Antibody Fv designs against an archaeal AbrB/MazE/SpoVT family protein

The target is an AbrB/MazE/SpoVT family DNA-binding domain-containing protein from a Nitrososphaerota archaeon, possibly a single domain of it.

Target sequence: MTNEVLLETTVLSRGERTTVPQRVKELLKLRSTPGKLTKLLWTQEGDEIVVTRGTPQSSFMKTLLSSDGTAAVPKHVREALKLKWTPDKAERILWIQKGNKIIVARYTEVESHILA

Starting Fv, with the heavy and light chains each numbered sequentially: VH: QVQLQQSDAELVKPGASVKISCKASGYDFTDVDIHWVKQKPEQGLEWIGYIIMYDGFAKYNEKFKGKATLTADKSSSTAYMQLNSLTSEDSAVYFCKMGGFAYWGQGTTLTVSS VL: DIVMTQSQKFMSTSLGNRVSVTCKASQNIYNSLAWFQQKPGQSPKTLIYSADERFSGVPDRFTGSGSGTDFTLTINNVQSEDLAEYFCQQYYPSPLTFGGGTKLEIK

Here is the predicted structure of the unmutated complex.
């Protein structure tokens, strides 16, 4: 708990995509290259959704980091976090550094009320 | 050698539609996004949008929603941009490019003339 | 929308000189900036990406610098083939936006 840092809050946008925060790209060393798009790996560790970079494993969900810094949020992640895109409401995603891991969580209504 | 080959110049009348192609060669483009850019003579460059070749997800500059439609055929490594309801303001050179900053196609000149 | 400003529309220099083309973003874009060179009648060619990384095949006399909102393209030892227009572009976030361009003349 004492080593958890909220990095940024992003929204789930049309196409079930979200912005990957610049600080997350720095921490995961995601580099822009002129070639193929960088892959983001998503996995579930207990109750936490972890985002990482590295060699894919069969249990990892993979999405592409587009040139504009957005990525699709995998269906399993959206189900686990109860994230749904609608034109009327933008569900929000918390990006949290926990030790050496980047985790994502759903922004709750209680936190929305406090942050307003 | 990476190349983006665009379709030939078009001369069309107002109200028509046109479809510009951008064929990638020398590389497997499944995991890329293709961007489209408009350039008018003596004017700046405007970003139209991109399409991700793998899944066909397209994102548009708000200014071009309804004007442009982006599609992709990943089996032929070809991206397409359709421009609808053409007016003289659509006369420009249109480029495709790979990613936000990489290789550029040679451009396709569109002339809309009554 | 992020406005990219190139305040110098025209620059003139002599062969062998050093020139600097500037570009300012209306808000922090980190290092998500590219520089392009466009010669008359040609498509743009990428010079620099990530603010300071040279694209493949670009001579090392082209250097990019800056971060955040203020960026510079420096051309050392200007050559005759450098006669062109130079554009900056940000690519994070959308919509992607371009600077207005700087035309380099060689006297």

All structures and binding effects described here were computed, and none was measured.

Round 1. Heavy Y54V increased predicted affinity over the starting design and became the reference. Tyr54, in CDR-H2, had only grazed target Leu64, and valine did the same. The gains lay elsewhere: heavy Asp31 formed a salt bridge with target Lys39, and heavy Tyr50 settled against target Ser66. Removing a bulky, little-used ring may have let the neighbouring residues fit more closely.

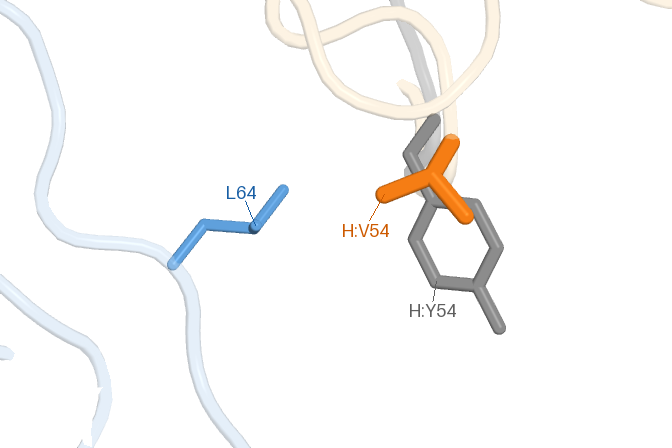
Heavy Y54V beside target Leu64, with the old side chain in gray, the new one in orange and the target's residues in blue. These views use one predicted model apiece and draw its polar contacts as dashes; the text counts only contacts that most of the models share.

Round 2. Heavy V32E came out far behind in the prediction and was dropped. Val32, in CDR-H1, had lain at the edge of contact with the target loop residues Gly35, Lys36 and Leu37. With glutamate, the complex could not be modelled reliably. Despite the nearby lysine, this position may be too enclosed for a charge, or may need a hydrophobic side chain to support CDR-H1.

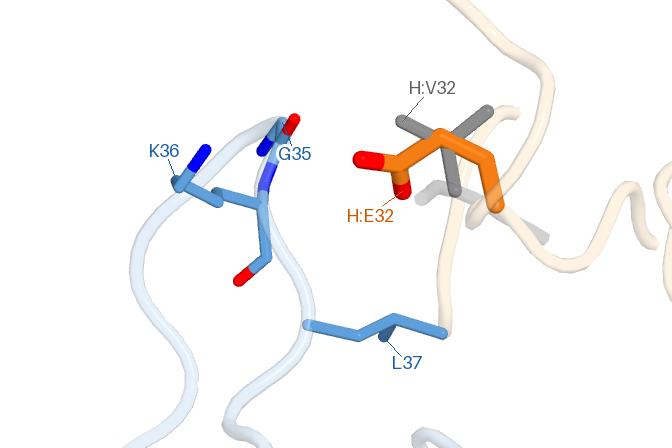
Heavy V32E with target Gly35, Lys36 and Leu37.

Round 3. Heavy Y50D was expected to be a much weaker binder and was not kept. Tyr50, in CDR-H2, had both rested against and hydrogen-bonded to target Ser66 and Asp68. The variant had no dependable binding pose. Aspartate probably fell short of those partners while adding negative charge near the target's own Asp68.

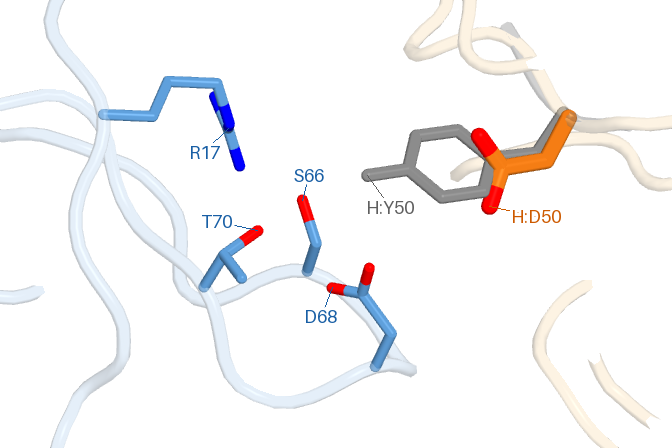
Heavy Y50D with target Arg17, Ser66, Asp68 and Thr70.

Round 4. With heavy Y50V, predicted affinity fell sharply, and Tyr50 stayed. Again no trustworthy pose emerged. Since valine is neutral, charge repulsion could not account for both results at this position. Both replacements were short, which suggested that the target's Ser66–Asp68 loop needed the reach of tyrosine, with a ring for packing and a hydroxyl for hydrogen bonding.

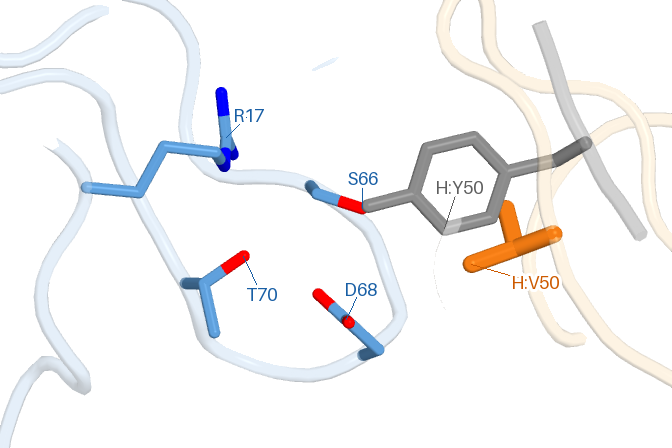
Heavy Y50V with target Arg17, Ser66, Asp68 and Thr70.

Round 5. Heavy D31G was predicted to be very harmful and was discarded. Asp31, in CDR-H1, had packed against target Lys36 and Leu64, paired with Lys39 and made a backbone-to-backbone hydrogen bond with Leu37. The glycine variant could not be placed with confidence. Glycine removed the side chain, and its flexibility may also have loosened the backbone pairing.

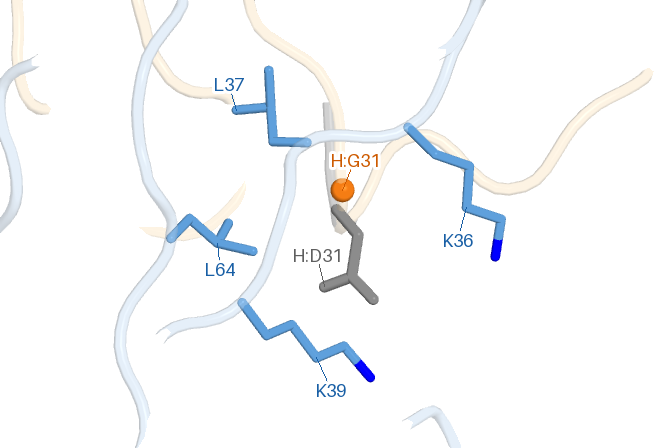
Heavy D31G with target Lys36, Leu37, Lys39 and Leu64.

Round 6. Heavy F101W left predicted affinity about unchanged, so the reference kept phenylalanine. Phe101, in CDR-H3, had covered target Ser32, Thr33 and Pro34. Tryptophan held on to Ser32 and Pro34 but not Thr33, while heavy Ala102 and light Tyr49 lost their packing on Pro34. The larger ring seemed to fit this loop, though at its neighbours' expense.

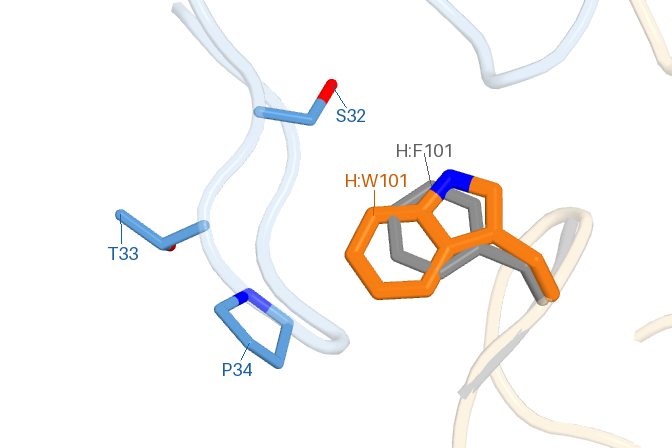
Heavy F101W with target Ser32, Thr33 and Pro34.

Round 7. Heavy D33A caused a large decrease in predicted affinity and was set aside. Asp33, in CDR-H1, had lain against target Leu37 and hydrogen-bonded to both the side chain and the backbone of Ser67. Alanine can make neither bond with its methyl group, and no reliable pose was found. The carboxylate appeared to be an anchor for this target loop.

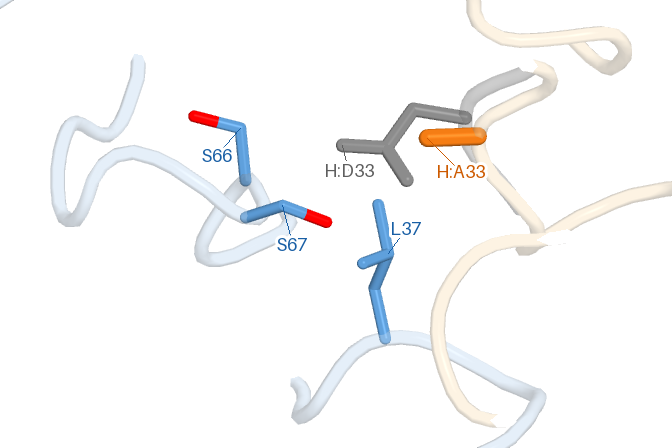
Heavy D33A, overlaid on the earlier design's pose, with target Leu37, Ser66 and Ser67.

Round 8. Heavy D33F also fell far behind in the prediction, leaving the reference unchanged. Its binding pose was too uncertain to interpret. Phenylalanine offered more hydrophobic surface for target Leu37 but could not replace the hydrogen bonds to Ser67, and it may have crowded the site. Together with alanine, it pointed to a need for a hydrogen-bond acceptor here.

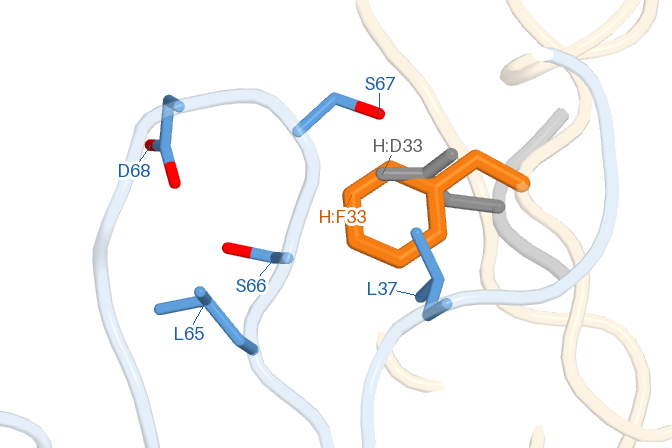
Heavy D33F, overlaid on the earlier design's pose, with target Leu37, Leu65, Ser66, Ser67 and Asp68.

Round 9. Heavy H35Y/I52K was expected to bind far more weakly, and neither edit was kept. His35, in CDR-H1, had just brushed target Ser67, while Ile52, in CDR-H2, had made slight contact with Arg17, Leu64 and Ser66. The variant yielded no convincing pose. Tyrosine may have been too bulky, or lysine may have been repelled by target Arg17, but the two effects could not be separated.

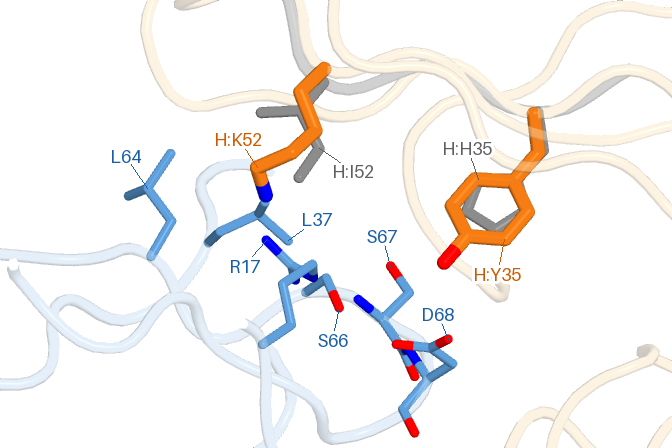
Heavy H35Y/I52K, overlaid on the earlier design's pose, with target Arg17, Leu37, Leu64, Ser66, Ser67 and Asp68.

Round 10. Heavy F101M was predicted to be strongly harmful and was dropped. In place of the packing of Phe101 on target Ser32, Thr33 and Pro34, there was no well-defined pose. Because tryptophan had been tolerated, hydrophobicity alone seemed insufficient. A flat, rigid aromatic ring probably suits this proline-containing loop better than a flexible chain does.

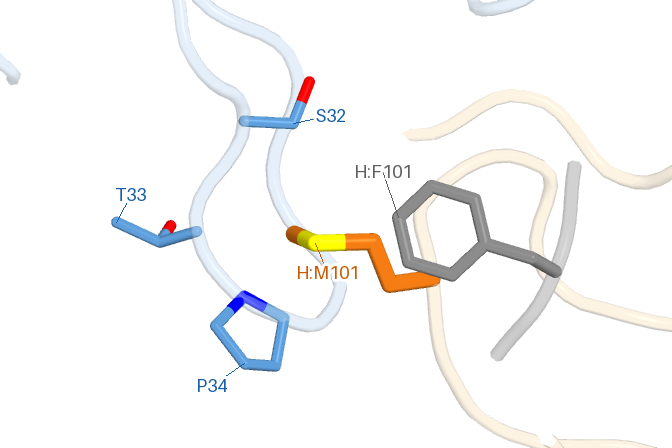
Heavy F101M with target Ser32, Thr33 and Pro34.

Round 11. Heavy D33E came out ahead in the prediction and became the new reference. Glutamate preserved the aspartate's contacts with target Leu37 and Ser67, and added packing and a hydrogen bond at Ser66. Heavy His35 gained a hydrogen bond to target Ser67, and heavy Phe57 reached target Gly15. In exchange, heavy Tyr50 let go of target Ser66, and the salt bridge from heavy Asp31 to target Lys39 disappeared. The extra methylene apparently let the same acidic group engage both serines.

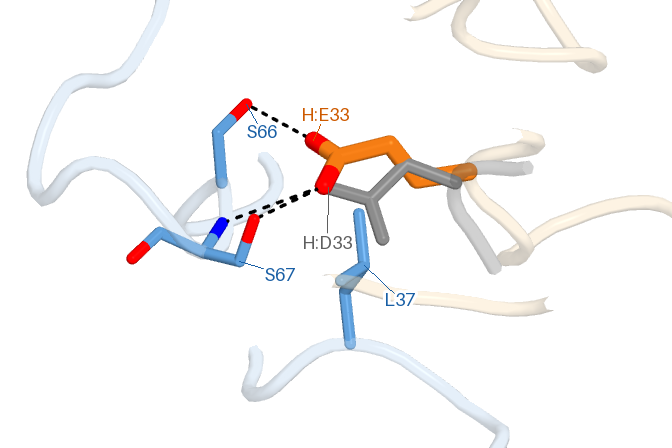
Heavy D33E with target Leu37, Ser66 and Ser67.

Round 12. Heavy Y27I/V32I was expected to be a stronger binder, and both CDR-H1 edits were carried forward. Ile27 packed against target Gly35 and Lys36 as tyrosine had, but lacked its hydrogen bond to the Lys36 backbone. Val32 had no persistent target contact in the reference, whereas Ile32 lightly touched Gly35 and Leu37. Heavy Asp31 regained its salt bridge to target Lys39, and heavy Tyr103 met target Pro34. The pair may have seated CDR-H1 better, though neither edit could be credited alone.

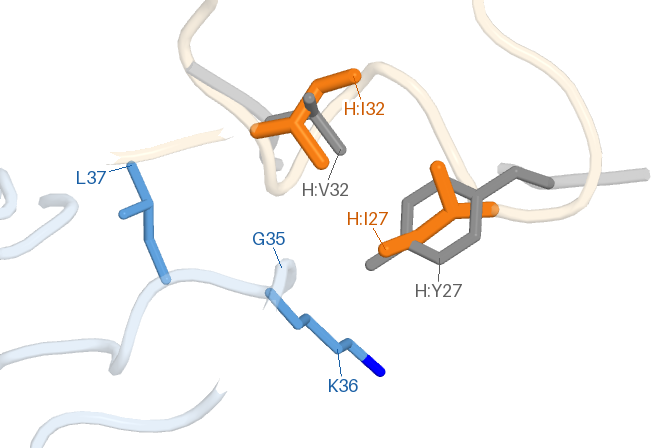
Heavy Y27I/V32I with target Gly35, Lys36 and Leu37.

Round 13. Light Y91R/L96M lowered predicted affinity greatly and was rejected. Both positions lie in CDR-L3. Arg91, like tyrosine, only skimmed target Ser32, Ser67 and Asp68, and formed no salt bridge with the aspartate. Leu96 had grazed target Asp68, whereas Met96 packed against Ser67. Heavy Tyr50 recovered its hydrogen bond to target Ser66, but light Ser94 lost its bond to target Asp68, and heavy Tyr103 left target Pro34. A disturbed CDR-L3 was a plausible cause, with each edit's share unknown.

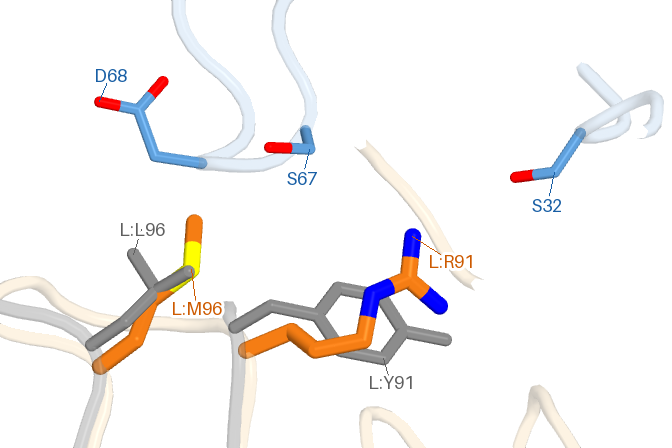
Light Y91R/L96M with target Ser32, Ser67 and Asp68.

Round 14. Heavy I52T was predicted to be harmless but no better, so Ile52 remained. Threonine kept the faint contacts with target Arg17 and Ser66 and lost the one with Leu64. Heavy Tyr50 regained packing on target Ser66. Meanwhile, heavy Asp31 lost its salt bridge to target Lys39, heavy His35 its hydrogen bond to target Ser67, and heavy Ala58 its backbone bond to target Arg14. That these losses cost so little suggested they were secondary interactions.

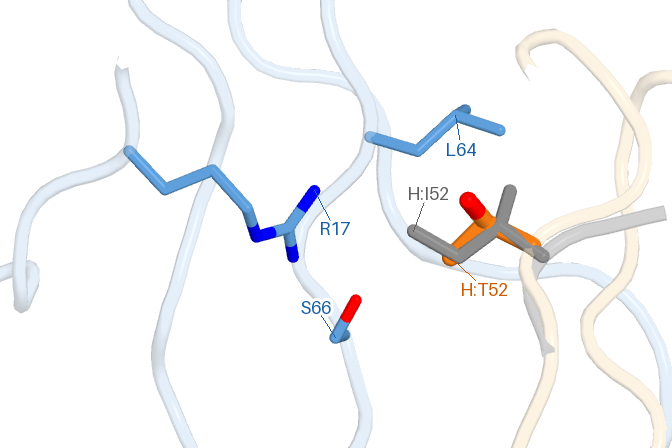
Heavy I52T with target Arg17, Leu64 and Ser66.

Round 15. Light Y91M came out behind in the prediction and was not adopted. Methionine stayed marginally in touch with target Ser67 and Asp68, but no longer with Ser32. As in round 13, heavy Tyr50 gained a hydrogen bond to target Ser66 and heavy Tyr103 lost target Pro34. These small shifts did not fully explain the result. The tyrosine ring may have helped to hold the surrounding binder loops in place.

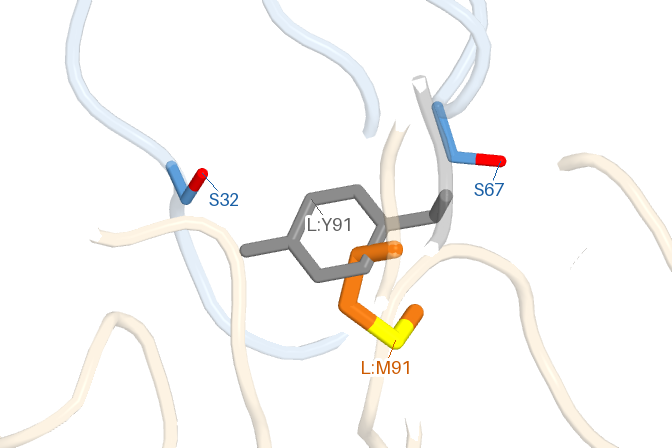
Light Y91M with target Ser32 and Ser67.

Round 16. Light S32W was predicted to be helpful and became the reference. The serine, in CDR-L1, had made no lasting contact with the target. Tryptophan reached a target helix, hydrogen-bonding to Gln22 and packing against Lys25. Light Ser50 and Tyr91 also gained hydrogen bonds to target Ser32. The indole likely suited this gap because it combines a hydrogen-bond donor with a broad face for the lysine's aliphatic stem.

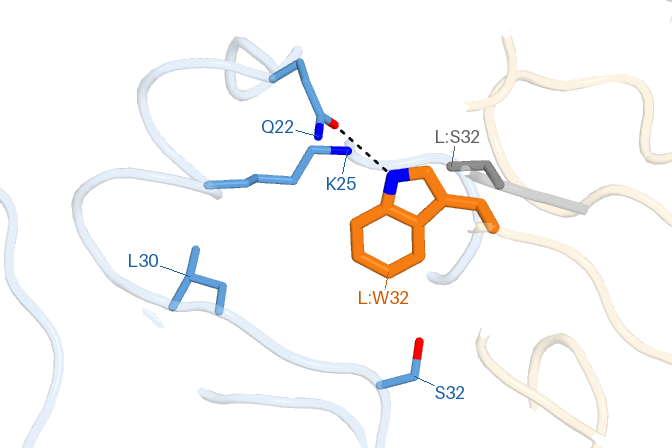
Light S32W with target Gln22, Lys25, Leu30 and Ser32.

Round 17. Light Y49F finished about level in the prediction, and the reference kept tyrosine. This framework residue had packed against target Ser32 and Pro34, while phenylalanine retained only Pro34. The hydrogen bonds from light Ser50 and Tyr91 to target Ser32 were also lost. The hydroxyl and those bonds thus seemed dispensable, hinting that the gain in round 16 came mostly from the tryptophan's own contacts.

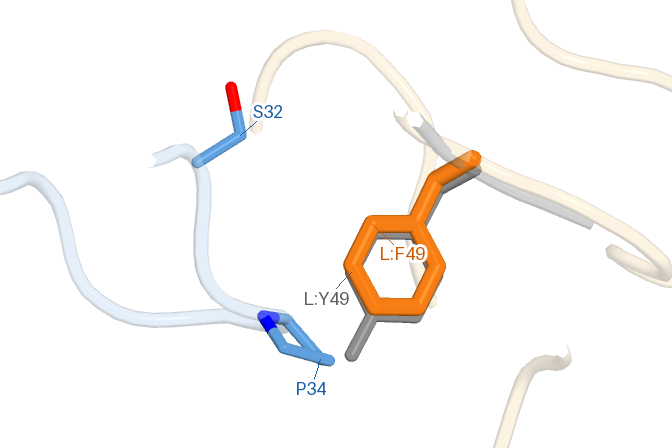
Light Y49F with target Ser32 and Pro34.

The best design overall was the reference from round 16, carrying heavy Y27I/V32I/D33E/Y54V and light S32W. It was expected to be a far stronger binder than the starting Fv, and its interface was modelled with confidence.

Final sequence: VH: QVQLQQSDAELVKPGASVKISCKASGIDFTDIEIHWVKQKPEQGLEWIGYIIMVDGFAKYNEKFKGKATLTADKSSSTAYMQLNSLTSEDSAVYFCKMGGFAYWGQGTTLTVSS VL: DIVMTQSQKFMSTSLGNRVSVTCKASQNIYNWLAWFQQKPGQSPKTLIYSADERFSGVPDRFTGSGSGTDFTLTINNVQSEDLAEYFCQQYYPSPLTFGGGTKLEIK

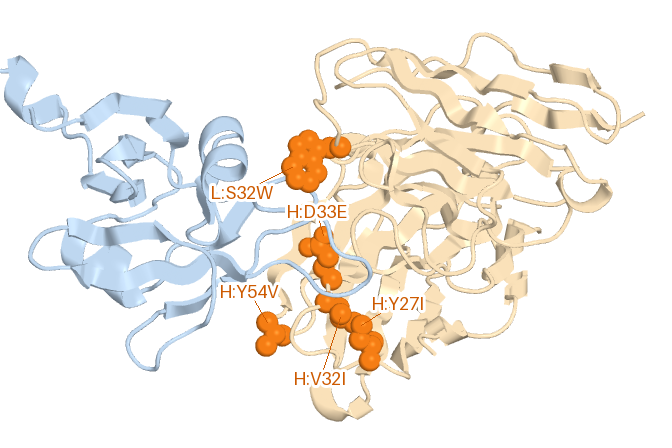
The whole final complex, with the target in pale blue, the binder in pale orange and the side chains that differ from the start as orange spheres.

The predictions favored a binder that gripped two target loops. At the target's Ser66–Asp68 loop, they called for an acid at heavy 33, preferably glutamate, and tyrosine at heavy 50. Heavy Lys59 and light Ser94 also held target Asp68, though neither was varied. Along the target's Ser32–Leu37 loop, they favored an aromatic ring at heavy 101, aspartate at heavy 31 and isoleucines at heavy 27 and 32, the last two tested only as a pair. Heavy Asp28, also unvaried, supplied a salt bridge to target Lys36.

Around this core, the predictions preferred tryptophan at light 32 to reach target Gln22 and Lys25, valine over tyrosine at heavy 54, and tyrosine at light 91. They tolerated threonine at heavy 52 and phenylalanine at light 49. They weighed against short side chains at heavy 50, nonpolar ones at heavy 33, glycine at heavy 31, glutamate at heavy 32, and methionine at heavy 101 or light 91, as well as the pairs heavy H35Y/I52K and light Y91R/L96M.